A binder for this site must combine two kinds of chemistry. Short strands and loops place greasy and aromatic side chains beside acidic groups and exposed backbone, so covering the former risks burying the latter without partners. The target is the small subunit of nitrite reductase (NAD(P)H) from Paenibacillaceae, and the binder is a 118-residue nanobody. All structures are computed, as is every verdict on whether binding rises, falls or holds; nothing is measured.

Target sequence: MLDAGKPDEYPIGLGREVRAGSLSVAVFRASGGRWYALENKTPHAKGGSLAEAIVSGDYLYCPVRDLKIALGSGEVQAPDTGQVRTFDIRVEDNRVRISIPKQS

Starting nanobody: QVQLVESGGGLVQAGGSLRLSCAASRSILSLALIGWYRQAPGKQRELVADILSFGDTYYADSVKGRFTIARDNAKNTAYLQMNSLKPEDTAVYYCNAIHYLKRRTQLWGQGTQVTVSS

Numbering runs sequentially along each chain, without an antibody scheme. Changes are always in the binder, and each design is compared with the reference, the best design so far.

In the starting model, the binder's CDR2 loop meets target S56, G57 and Y61, while CDR3 meets target I12, L14, A51, E52 and I54. Framework Y37 rests on target I12, and the backbone of framework L47 hydrogen-bonds to target S31.

Q: Does L52M+Y100R help, hurt or make no difference?

A: It helps, by prediction, and becomes the reference. In CDR2, the flexible M52 keeps leucine's contact with target Y61 and also reaches target S56, while binder D56 gains a hydrogen bond to target Y61. In CDR3, Y100 only grazes target P63, and R100 has no steady partner in this model. Better CDR2 packing could explain the gain, but neither change is isolated.

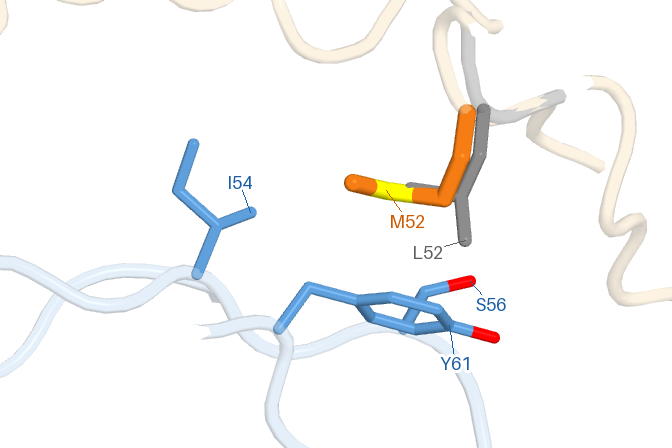
L52M near target I54, S56 and Y61, with the old side chain gray, the new one orange and target residues blue. These views use one predicted model apiece and draw its polar contacts as dashes; the text follows the consensus of the predictions, so the two can differ.

Q: With S53N+F54W, is binding tightened or loosened?

A: Seemingly neither, as computed. CDR2 position 53 stays clear of the target. F54 has no steady contact in this reference model, whereas the larger W54 lies against target Y61 and D66. However, binder D56 loses its hydrogen bond to target Y61 and its salt bridge with target K68, which may cancel the benefit.

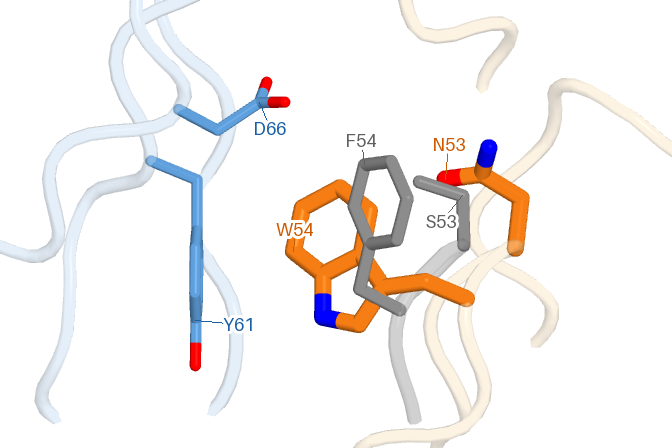
S53N+F54W with target Y61 and D66.

Q: Relative to the reference, is L101K+R104I a tighter or a looser binder?

A: Tighter, the prediction says, and it becomes the reference. Both positions lie in CDR3, and 101 makes no steady contact before or after. I104 packs against target L14 and E52 as arginine did. A compact hydrophobic side chain may suit the leucine better, though the contacts do not show which change matters.

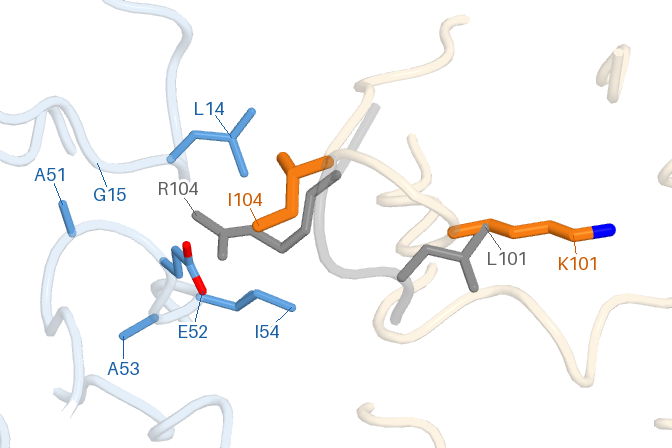
L101K+R104I near target L14, E52 and I54.

Q: Is Y58N worth synthesizing for tighter binding?

A: Probably not; predicted binding looks unchanged. Asparagine at this CDR2 position sits against target G57 just as tyrosine does, and binder M52 adds contacts with target I54 and S56. The aromatic ring appears dispensable here.

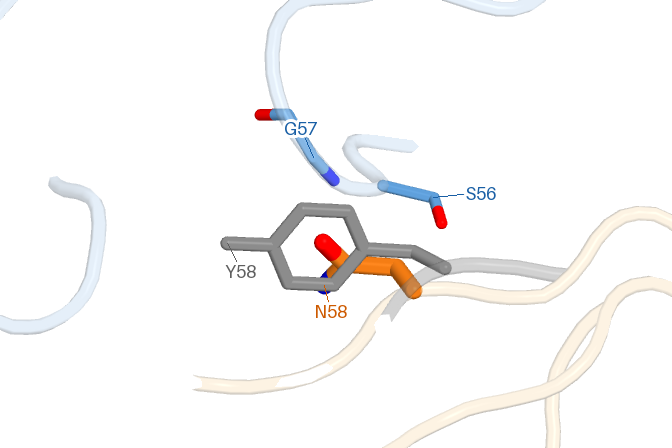
Y58N beside target S56 and G57.

Q: How does Y58L+I104V rate?

A: It hurts predicted binding. L58 only brushes target S31, S56 and G57. The smaller V104 gives up target L14, although it gains target I54 and a backbone hydrogen bond to target E52. Binder A32 and M52 also reach target I54, but the hydrogen bonds from binder L47 to target S31 and binder D56 to target Y61 disappear. Those losses may outweigh the new contacts.

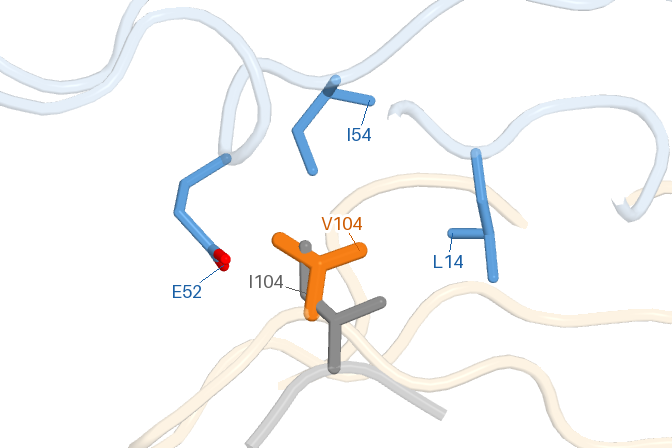
I104V with target L14, E52 and I54.

Q: Does D50G+R100Q tighten or loosen binding?

A: It loosens it greatly, by prediction. In the current reference, CDR2's D50 hydrogen-bonds to target S56, while R100 bonds to the backbone of target E52 and lies on target I54 and P63. Glycine has no side chain to accept a bond, and glutamine is shorter than arginine and uncharged. No reliable arrangement of the complex emerges, so the new contacts are unknown and either change could be responsible.

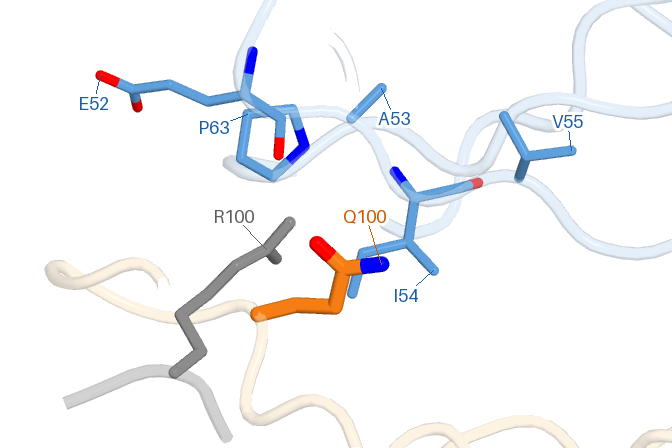
R100Q laid onto the earlier design's pose, near target E52, I54 and P63.

Q: Is D56G+Y58W+I98M+R100W tighter or looser than the reference?

A: Looser, as modelled. G56 abandons the aspartate's hydrogen bond and packing with target Y61, and W58 still touches only target G57. In CDR3, M98 adds target G13 to its contacts with target L14 and I54. W100 covers target P63 and V64 but loses target I54 and the bond to the target E52 backbone. Extra hydrophobic bulk seems a poor trade for these polar contacts, though the four effects cannot be separated.

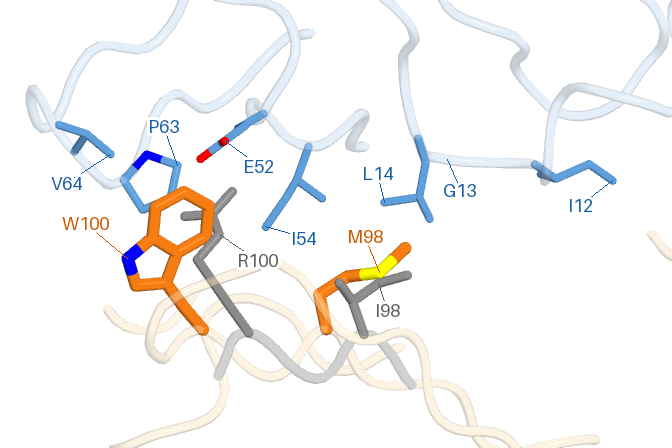
I98M+R100W near target L14, E52, I54, P63 and V64.

Q: Would L29S be worth making?

A: Probably not, since computed binding stays about the same. Neither leucine nor serine at this CDR1 position makes steady contact with the target, so the swap has little to act on.

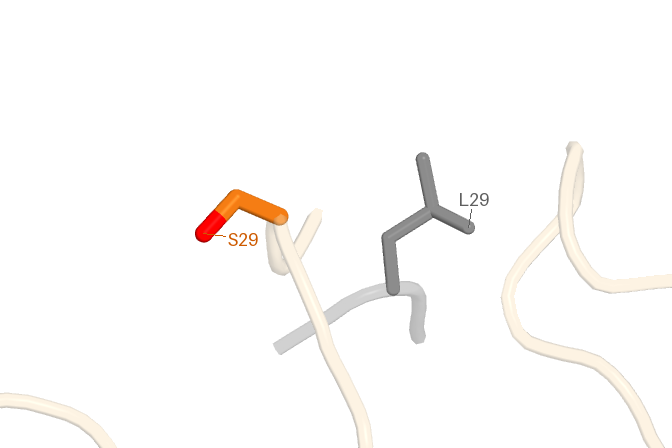
L29S, with no target residue close enough to draw.

Q: Is D56R helpful, harmful or neutral?

A: Harmful, according to the prediction. Arginine still packs against target Y61 but loses the aspartate's hydrogen bond to it and brings positive charge close to target K68. The backbone bond from binder L47 to target S31 also goes. Charge repulsion and lost hydrogen bonding are plausible causes.

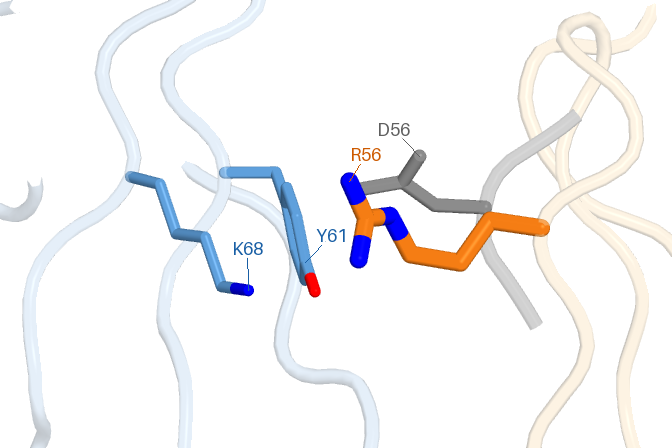
D56R beside target Y61 and K68.

Q: With A32W+L33A, does binding tighten or loosen?

A: Apparently neither, in the model. In CDR1, A32 only skims target I54, whereas W32 spreads over target I54, Y61, C62 and P63. Trimming L33 to alanine nearly removes its contact with target I54. Binder M52 gains that residue and binder R100 loses it, while binder I98 and I104 leave target L14. Packing seems to be redistributed with little net gain.

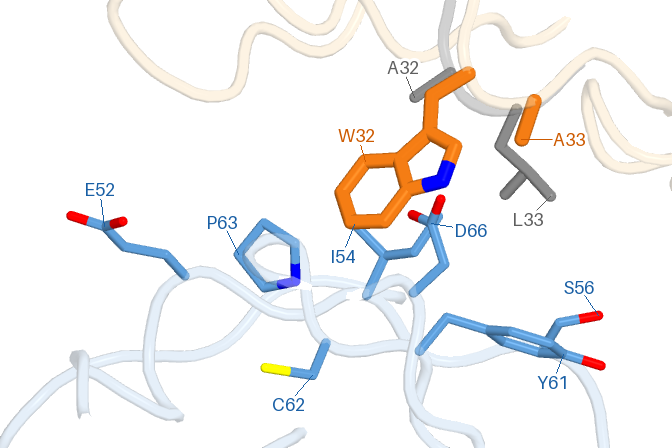
A32W+L33A near target I54, Y61, C62 and P63.

Q: Against the reference, does D56T+Y58L bind more tightly or more loosely?

A: Far more loosely, by prediction. The changes replace the CDR2 residues that meet target Y61 and G57, and the model finds no trustworthy placement for the binder. Losing the carboxylate near target Y61 and K68 may contribute, but there are no new contacts to check this against.

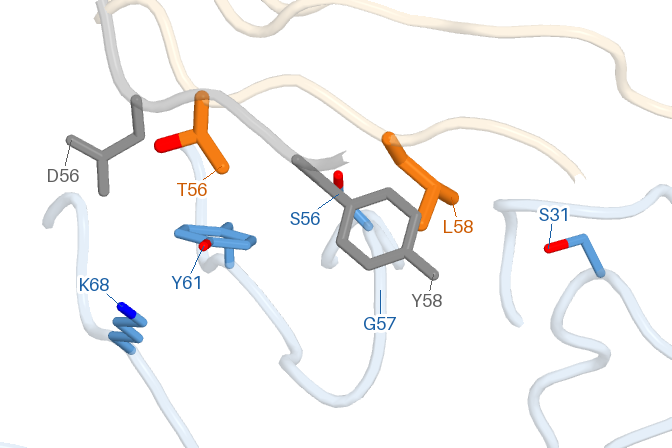
D56T+Y58L near target G57, Y61 and K68.

Q: Is M52I+R100I worth synthesizing?

A: No, it is expected to bind worse. I52 retains methionine's contact with target Y61. I100 keeps target P63 but loses target I54, and its hydrocarbon side chain cannot reproduce arginine's bond to the target E52 backbone. The visible losses point toward position 100, without clearing M52I.

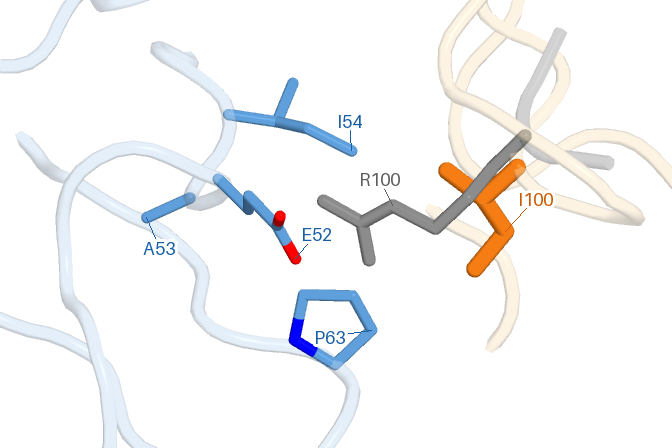
R100I near target E52, I54 and P63.

Q: Does F54L+Q106L help or hurt?

A: It hurts, as computed. F54 rests on target Y61 and D66 in this reference, while CDR3's Q106 touches target L14 and hydrogen-bonds to the target I12 backbone. Neither leucine holds a steady contact, presumably lacking the broad ring in one place and the amide in the other. Binder Y37 gains target S31, but binder D56 loses its bond to target Y61 and binder R100 leaves target I54.

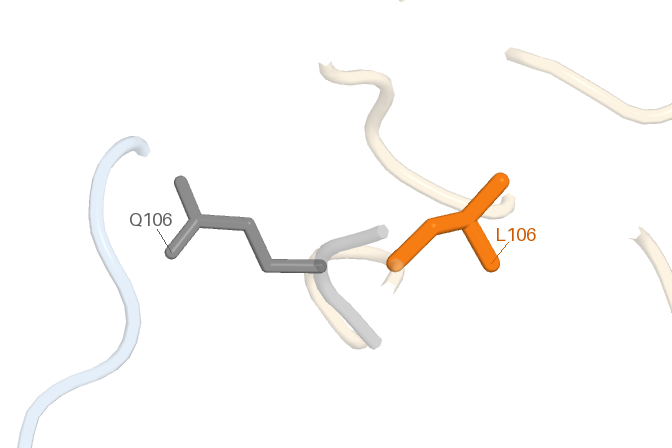
Q106L with the old binder laid onto the new pose, and no target residue close enough to draw.

Q: With H99E, is binding tightened or loosened?

A: Tightened, by the look of the model, and this becomes the reference. Neither side chain at this CDR3 position steadily touches the target. Binder D50 and M52 gain packing on target S56 and I54 respectively, while binder I98 and I104 lose target L14. The contacts do not explain the gain; an indirect effect on loop shape is possible.

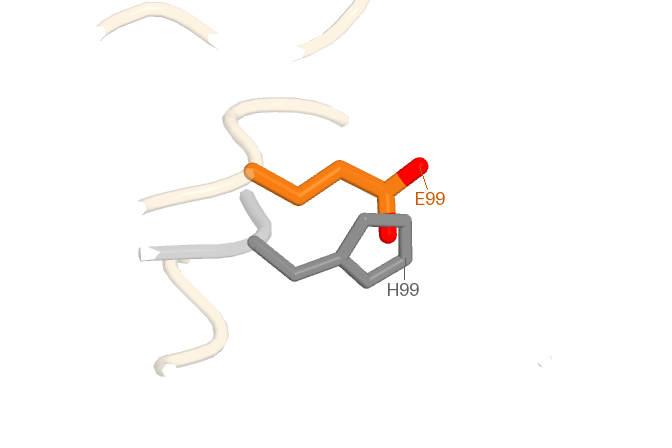
H99E, with no target residue close enough to draw.

Q: Is L29S+S53N+F54W+K102R a tighter or a looser binder than the reference?

A: Tighter, by prediction, and it takes over as the reference. Positions 29, 53 and CDR3's 102 have no steady target contact before or after, and W54 covers target Y61 and D66 as F54 does. Binder I104 regains target L14 and forms a backbone bond to target E52, framework W108 reaches target I12, and binder D56 stops packing on target Y61. L29S and S53N+F54W were neutral on earlier references, but the background differs now, so K102R cannot simply take the credit.

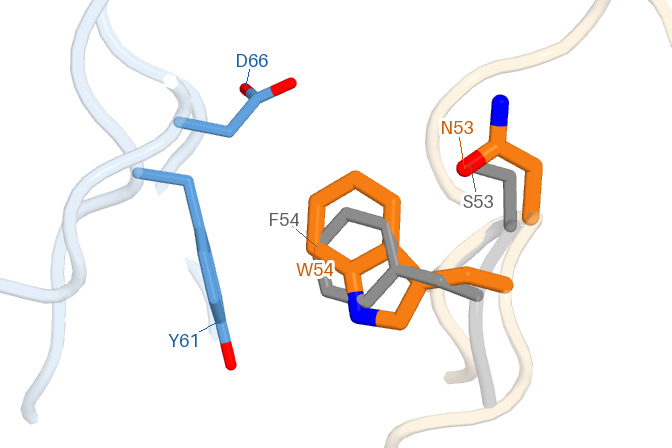
S53N+F54W beside target Y61 and D66.

Q: Is W54F+D56T worth making for tighter binding?

A: No, predicted binding is worse. F54 fails to hold tryptophan's contacts with target Y61 and D66, while position 56 only grazes target Y61 either way. Binder R100 shifts from target I54 to P63, losing the bond to the target Y61 backbone and the salt bridge with target D66 that it makes in this reference. Binder L33 gains target S56. The changes may unsettle the network around target D66.

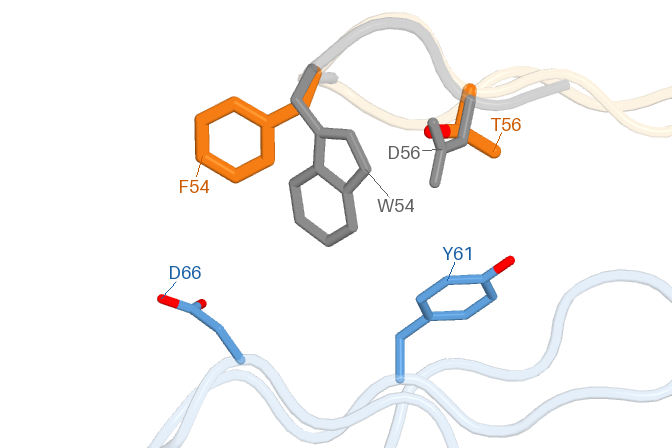
W54F+D56T with target Y61 and D66.

Q: How does R100Y rate?

A: It hurts predicted binding. Tyrosine packs on target I54 and P63 but replaces neither the salt bridge with target D66 nor the bond to the target Y61 backbone. Binder D50 and W54 also lose packing, and binder I104 loses its backbone bond to target E52. This lone change suggests that position 100 needs arginine's polar tip as well as bulk.

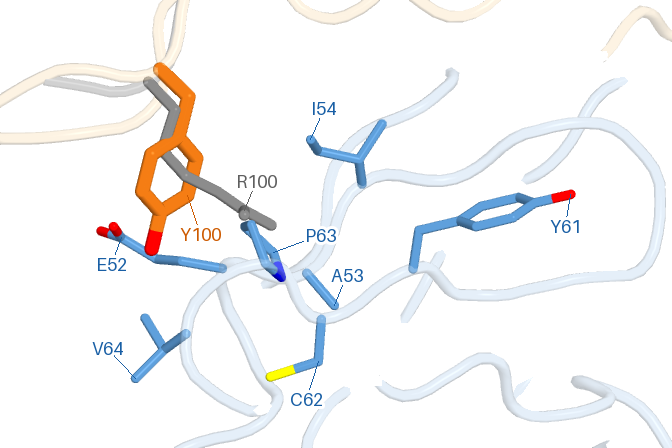
R100Y near target I54, Y61 and P63.

Q: Does A32E+L33V+R103K+I104T tighten or loosen binding?

A: It loosens it sharply, as modelled. E32 places an acid against hydrophobic target I54, which the shorter V33 hardly reaches. In CDR3, K103 drops arginine's salt bridge with target E52. T104 keeps target L14 but loses target I54 and E52, including the backbone bond. Binder D50, M52 and W54 also lose packing. New contacts from binder Q44, I98 and R100 apparently cannot compensate, and no single change can be blamed.

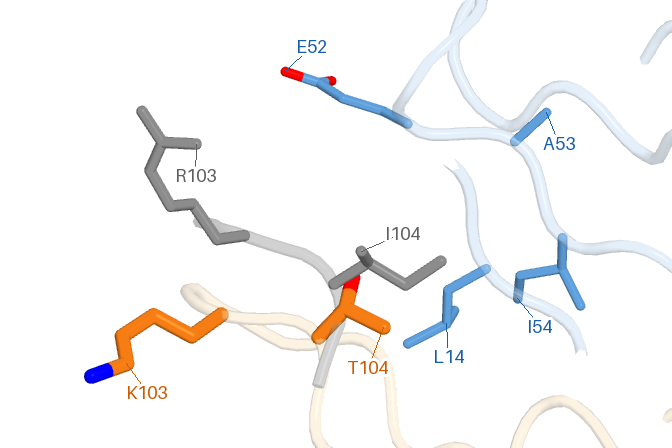
R103K+I104T near target L14, E52 and I54.

Q: Relative to the reference, is R100V tighter or looser?

A: Much looser, by prediction. Valine scarcely reaches target I54 and forms neither of arginine's polar contacts. Binder I98 regains target L14, but binder D50, M52 and W54 lose packing on target S56, I54 and D66 respectively. Valine probably fares worse than tyrosine because it gives up reach as well as charge.

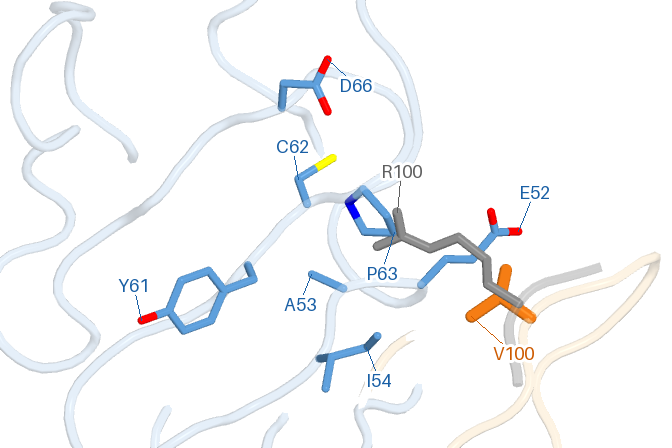
R100V near target I54, Y61 and D66.

The best design overall carries L29S+L52M+S53N+F54W+H99E+Y100R+L101K+K102R+R104I. It is predicted to bind far better than the start, with a confidently modelled interface.

Final nanobody: QVQLVESGGGLVQAGGSLRLSCAASRSISSLALIGWYRQAPGKQRELVADIMNWGDTYYADSVKGRFTIARDNAKNTAYLQMNSLKPEDTAVYYCNAIERKRRITQLWGQGTQVTVSS

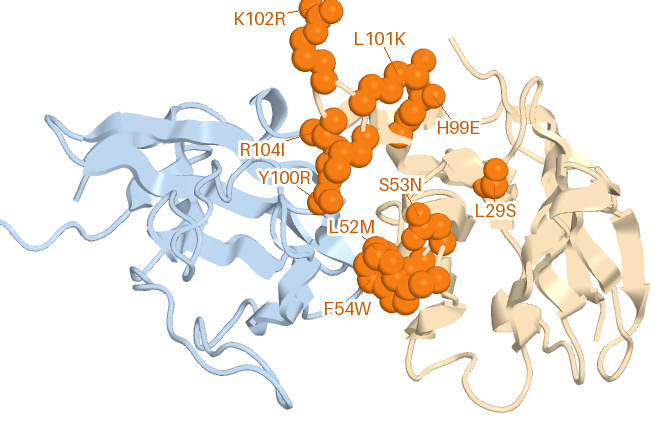
The final complex, with the target pale blue, the binder pale orange and side chains that differ from the start as orange spheres.

The predictions favor hydrophobic cover edged with well-placed polar groups. Binder L33, M52 and I104 gather on target I54, I104 also covers target L14, and binder Y37 and W108 rest on target I12. An aromatic at binder position 54, tryptophan in the best design, suits target Y61 and D66.

The clearest preference is for arginine at binder position 100, long enough to cross target I54 and bond with the target Y61 backbone and target D66. The predictions also support keeping binder D50 for target S56, R103 for target E52 and Q106 for the target I12 backbone, though these were changed only in combinations. Binder D56 is best retained too, as every design replacing it is predicted to bind worse. Binder position 29 tolerates serine, and 58 tolerates asparagine.

What the predictions discourage is positive charge near target K68, uncharged residues at binder position 100 and, less certainly, leucine at 58, smaller side chains at 104, or bulk added at the cost of hydrogen bonds.